Single changes to a nanobody against a MarR family regulator

The target is a MarR family transcriptional regulator from Peptoniphilaceae.

Target sequence: MEDKNRSLSDVMNSIYLKYKLNFYQNLYRNNDSSEEPLTVMEKFCAEAIFALQGPTVNQLARFIRVSQPNAAYKVNNLVKKGHVEKVRSQKDRRQVHLFVTEKFKRYYQVNYRYVDDILTCLKGKVTEEQLDVFKEVLEAMDDGVLEHVAEDLDRDYYLPRSTRSFRD

Starting nanobody, numbered sequentially along the chain: QLQLVESGGGLVQAGGSMRLSCAASGSIFLLFMGWHRQAPGKQRELVAAINGSYTYYDDSVKGRFTISRDNTKNTVYLQMNSLKVEDTAVYYCARFLSFSTGEVDYWGQGTQVTVSS

The two are predicted to dock like this:
């Protein structure tokens, strides 16, 4: 970006888009060295499992908007290929929680080295004091801000038209 | 190679509390990490494990022990309350290769916990 007087919002959006591009590039990357390569949909499903932090098959199915049998099929393939494991719930032994394995994280996960590499490069451009302040700001943002903003957007912006006055 | 270093062990009276720490030399972000213990003459047993919001506890420690983590310090904690003499053991930090099979790929060296009556 060439505009040195960009707003904080513009800078944040630029960084977000660059992260998204990296995610898509890794999602579509062919891994010719893999014994049993993952499809794009399998990679996406495993990334969703990771982001949801131990979902059930039903929770995964709802998140990715597919039927439960379709989600179960994808999960079983990921388990067979060694990229997801099933872990039984202690509270309800009929429920099974899903986790990505170390194998998936090392070979396929978008963020495995990306964040560390960014931080390494960033250390060459900024001071330690700037990194300390940056970490404090990130910790504040990570402490409920993203969740609260997402809830407000869902409630007010994406709700069906019939539930709130005349707003679309 | 990941290194795991336990600390916080020692002598405590029955009914007391103790907090164990496990410092990792690398990231533990959203990995299965756990605590095992080994009493004299017994096999090493899983005590607690954590990955994200998922926690596991052995029945013998449920309600008394709490596992937690601080990803910013790459550290896993075991808060042990209402300690009993039978909790006496060497406690080991572990990173799982596979939680469902019980495979561990890295062990710490252990920290002794002794509970006196």

Every structure and binding outcome described here comes from computational prediction, not from measurement.

1. S100N, in CDR3, is predicted to bind more weakly than the starting design, which serves as the first reference. Serine hydrogen-bonds to target E85 through both its backbone and its side chain. The mutant cannot be placed reliably on the target, but the longer amide may fit poorly where a small hydroxyl meets the carboxylate.

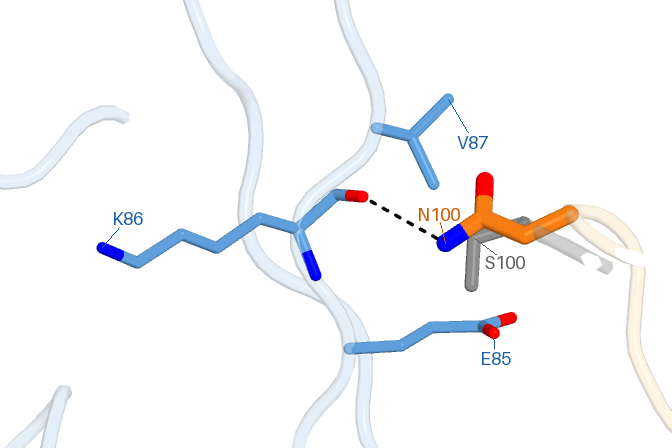
S100N beside target E85, K86 and V87, with the old side chain in gray, the new one in orange and target residues in blue. Each close-up shows one of several predicted models, with close polar atoms joined by dashes; the text follows the consensus of the predictions, so the two can differ.

2. Y56H, in CDR2, also weakens predicted binding. The tyrosine rests against Q90 in a target loop. Histidine's contacts are uncertain, though its smaller, more polar ring plausibly covers that glutamine less well.

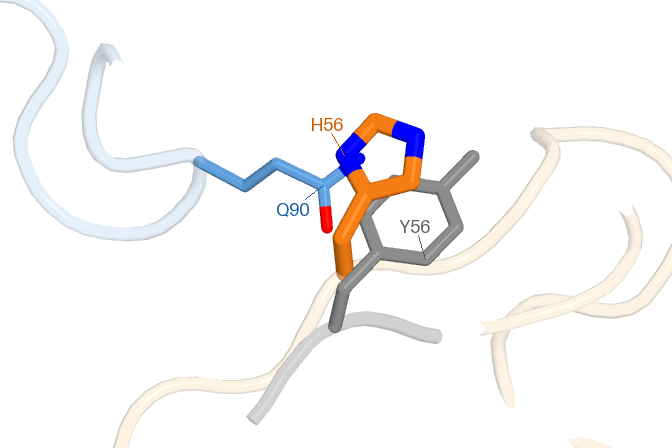
Y56H with target Q90.

3. With S53G in CDR2, the nanobody is predicted to bind more tightly. Serine only grazes target Q53 and glycine makes no lasting contact, so the contacts do not explain the gain. Glycine may let the loop adopt a more favorable backbone shape. This mutant becomes the reference.

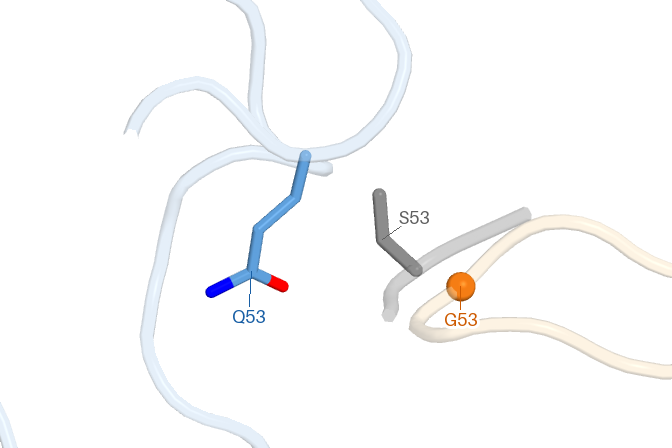
S53G with target Q53.

4. The CDR3 mutant L97D is predicted to bind far more weakly than the reference. Leucine lies against E102 on a target helix. No dependable binding geometry emerges for the mutant, but aspartate would remove nonpolar surface and probably bring two negative charges together.

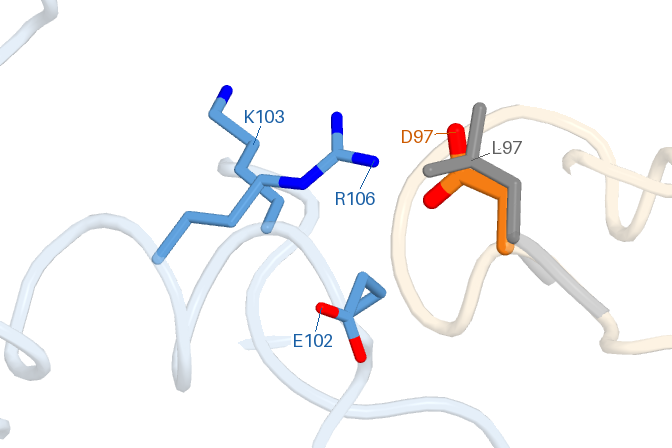
L97D laid onto the reference pose, with target E102, K103 and R106.

5. N51D, in CDR2, causes a large drop in predicted binding. Asparagine contacts F99 on a target strand, while the mutant's placement is unclear. Aspartate has nearly the same shape, so the likely cost is a charge beside an aromatic ring, or the loss of the amide's hydrogen-bond donor.

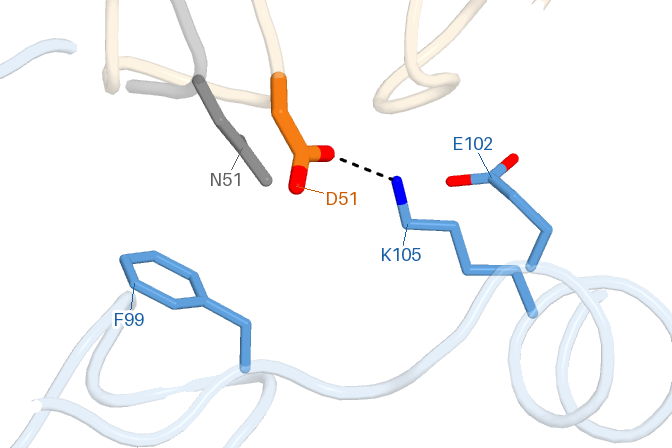
N51D with target F99, E102 and K105.

6. N51L is likewise predicted to bind far more weakly. Leucine might seem a natural partner for target F99, yet the mutant finds no convincing fit. Together with N51D, this suggests that the position needs a compact side chain that is polar but uncharged.

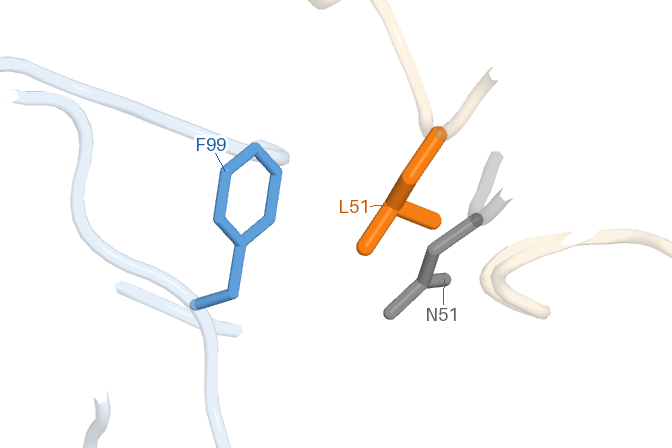
N51L with target F99.

7. Predicted binding is much weaker with F99R in the binder's CDR3. The phenylalanine leans on target V87, and its backbone hydrogen-bonds to target E85. Arginine could in principle pair with that glutamate, but no trustworthy arrangement appears. A flexible, charged chain is probably a poor substitute for a ring against valine.

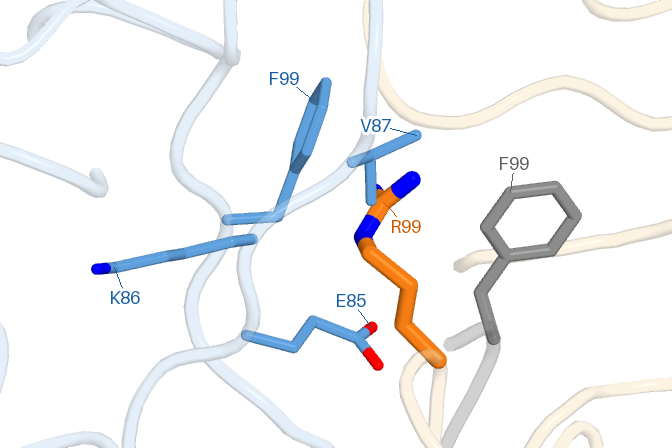
Binder F99R laid onto the reference pose, with target E85, K86, V87 and F99.

8. Y54E, in CDR2, is predicted to bind far more weakly. Tyrosine covers V87, H97 and F99 on the target's strands and hydrogen-bonds to the backbone of target R88. Glutamate's contacts are unresolved, but it presumably cannot replace a broad ring on this largely nonpolar patch.

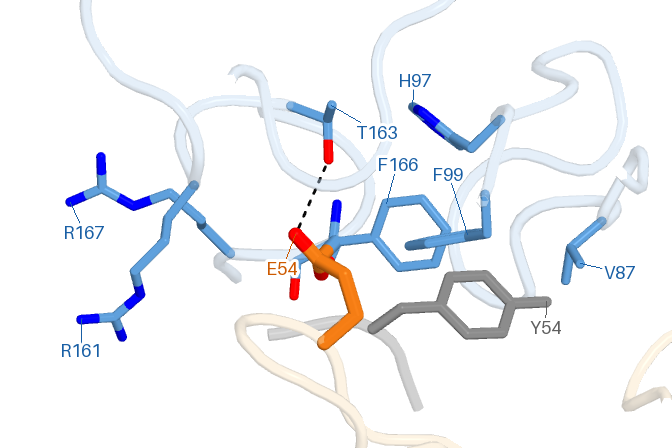
Y54E with target residues including V87, H97 and F99.

9. The CDR1 change L31Y tightens predicted binding. Leucine sits against target K105, whereas tyrosine lightly brushes target E102, K105 and Y112. Elsewhere, binder R95 loses its salt bridge to target E102, and target E85 loses both a backbone hydrogen bond from binder F99 and its packing with binder S100. The ring's wider reach may help, but the contacts do not readily account for the gain. The reference now carries S53G and L31Y.

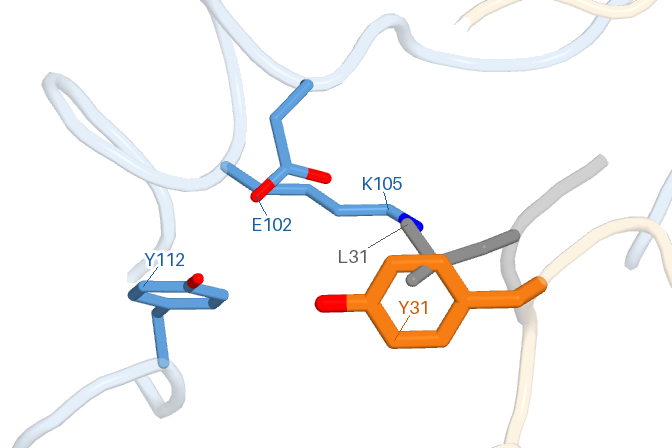
L31Y with target E102, K105 and Y112.

10. Y54T is predicted to bind much more weakly than this reference. The modelled complex is too uncertain to read, but threonine is probably too short to span target V87, H97 and F99 as tyrosine does. Since threonine is neutral, charge is unlikely to be the whole explanation for Y54E.

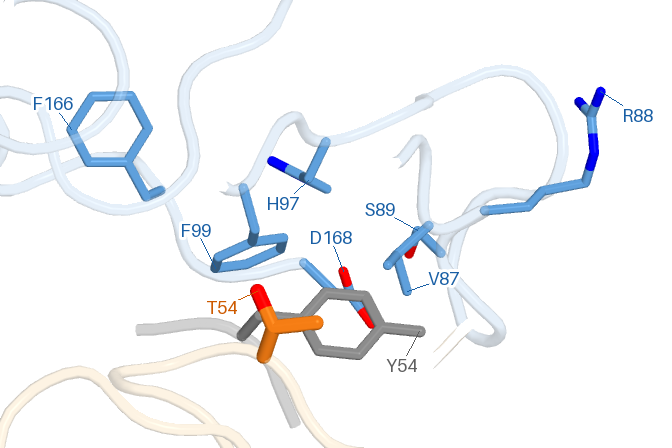
Y54T with target residues including V87, R88, H97 and F99.

11. Y57L, in CDR2, leaves predicted binding about the same. Both residues hydrogen-bond to target Q90 through their backbone, which likely explains why the side chain can vary. The reference keeps tyrosine.

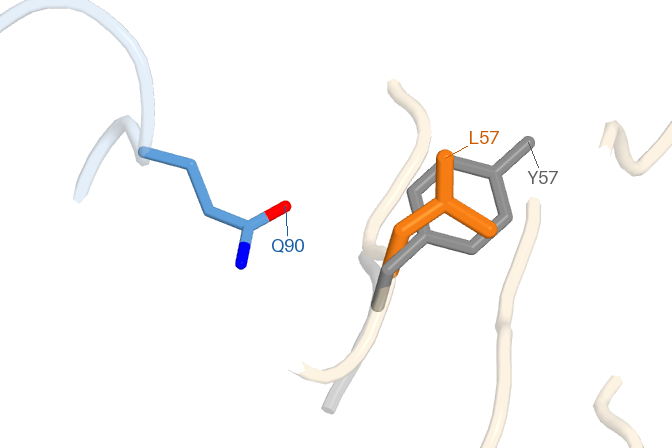
Y57L with target Q90.

12. With F99H, the nanobody is predicted to bind more weakly. Phenylalanine sits firmly against target V87, while histidine only skims that valine and target E85. As with arginine, a more polar side chain seems ill suited to this hydrophobic contact.

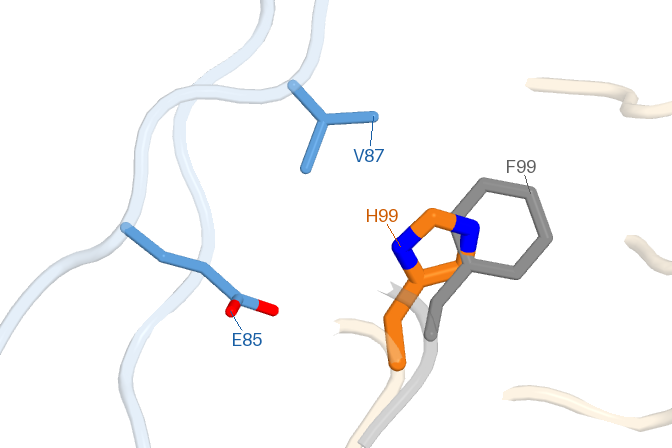
Binder F99H with target E85 and V87.

13. T55E, in CDR2, makes no appreciable difference to predicted binding and is not kept. Threonine and glutamate each make only glancing contact with target Q90. The position appears peripheral enough to accept a charge, unlike its neighbor Y54.

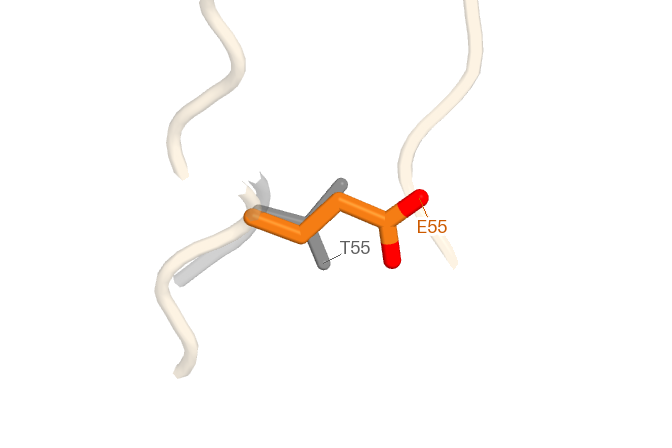
T55E, with no target residue close enough to be drawn.

14. F32L, in CDR1, is predicted to bind far more weakly. Phenylalanine touches target V87 and F99, sharing that patch with binder Y54. The mutant has no well-defined placement, but the result suggests that hydrophobicity alone is insufficient and that the ring's size or flatness matters.

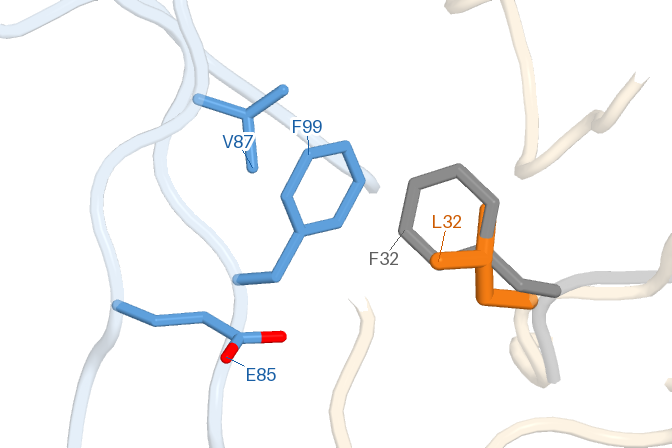
F32L with target E85, V87 and F99.

15. L30G, also in CDR1, is predicted to bind more tightly. Leucine contacts target F50 and Q53, and its backbone hydrogen-bonds to target K105. Glycine keeps that bond, while binder F29 takes over the contacts with F50 and Q53. Removing the side chain may make room for this neighboring ring, outweighing the loss of binder F32's contact with target V87 and of binder S98's hydrogen bond to target E85. L30G joins the reference.

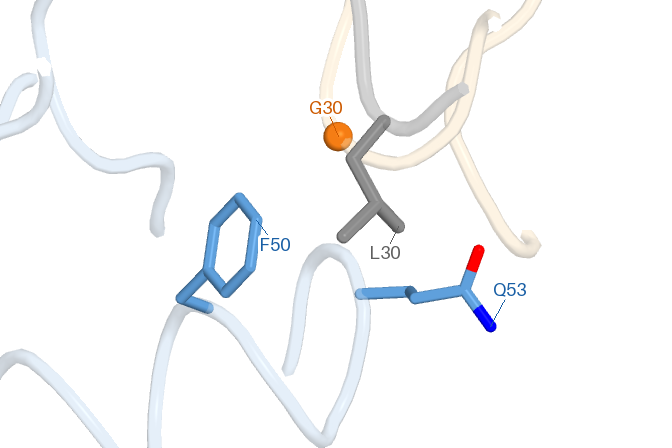
L30G with target F50 and Q53.

16. The CDR3 mutant V104I is predicted to bind about as tightly as the reference and is not carried forward. Neither side chain engages the target consistently. Binder F32 regains its contact with target V87, without evident benefit.

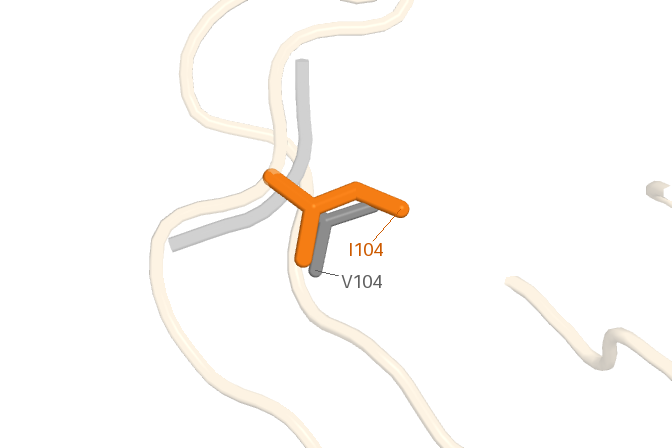
V104I, with no target residue near enough to be shown.

17. Predicted binding is essentially unchanged by Y54F. Phenylalanine still covers target V87, H97 and F99 but lacks the hydroxyl that bonds to the backbone of target R88. Binder F32 again reaches target V87. Set beside Y54E and Y54T, this suggests that the ring matters much more than the hydrogen bond. The reference retains tyrosine.

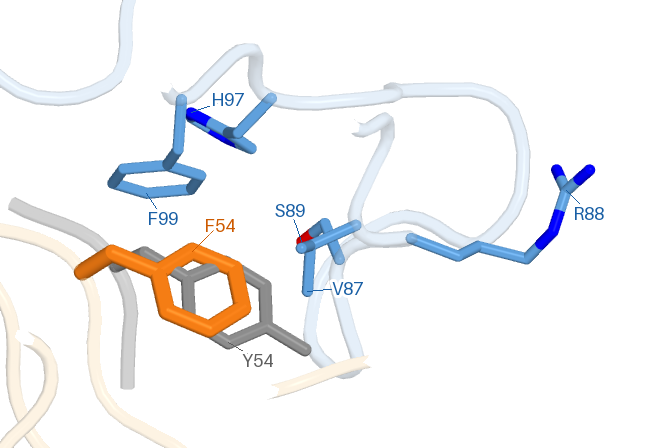
Y54F with target V87, R88, S89, H97 and F99.

18. Y31E is predicted to bind more weakly and is not kept. In the reference, tyrosine now rests against target K105. Glutamate forms a salt bridge with that lysine, and binder F32 recovers its contact with target V87, but the new carboxylate also lies close to target E102. Repulsion and the loss of the ring's packing probably cost more than the salt bridge returns.

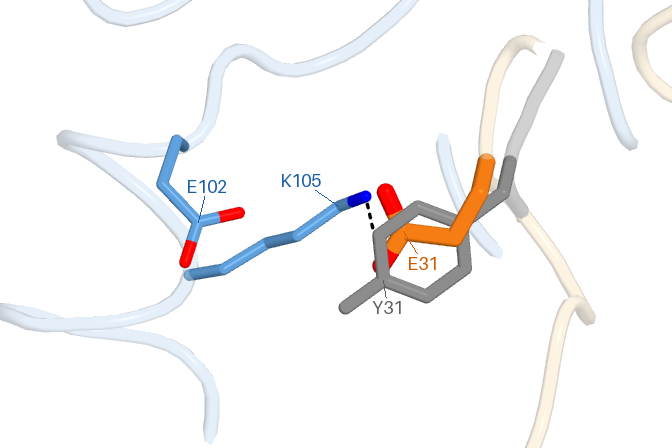
Y31E with target E102 and K105.

The best design in the series carries L30G, L31Y and S53G. It is predicted to bind far more tightly than the start, and its interface is modelled with moderate confidence.

Final sequence: QLQLVESGGGLVQAGGSMRLSCAASGSIFGYFMGWHRQAPGKQRELVAAINGGYTYYDDSVKGRFTISRDNTKNTVYLQMNSLKVEDTAVYYCARFLSFSTGEVDYWGQGTQVTVSS

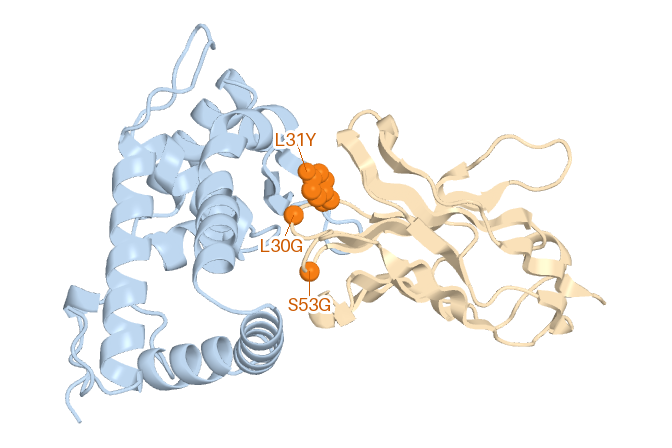
The final complex, with the target in pale blue, the binder in pale orange and the side chains that differ from the start as orange spheres.

For this target, the predictions favor aromatic rings over the strand surface formed by target V87, H97 and F99. Binder position 54 accepts tyrosine or phenylalanine, and positions 32 and 99 do best with phenylalanine among the residues tried. Beside them, binder position 51 favors the small, neutral amide of asparagine.

Around that core, the predictions favor binder S100 at target E85, binder Y56 against target Q90 and binder L97 against target E102. In CDR1 they favor Y31 against target K105, and G30, which keeps its backbone bond to that lysine while binder F29 meets target F50 and Q53. Glycine is also preferred at binder position 53, for reasons the contacts leave open. Binder positions 55, 57 and 104, whose side chains make little or no contact, each tolerate the change tried.

The predictions argue against replacing the central rings with smaller or charged side chains, and against acidic residues at binder positions 31, 51, 54 and 97. Near target E102, even a salt bridge to target K105 does not make an added negative charge worthwhile.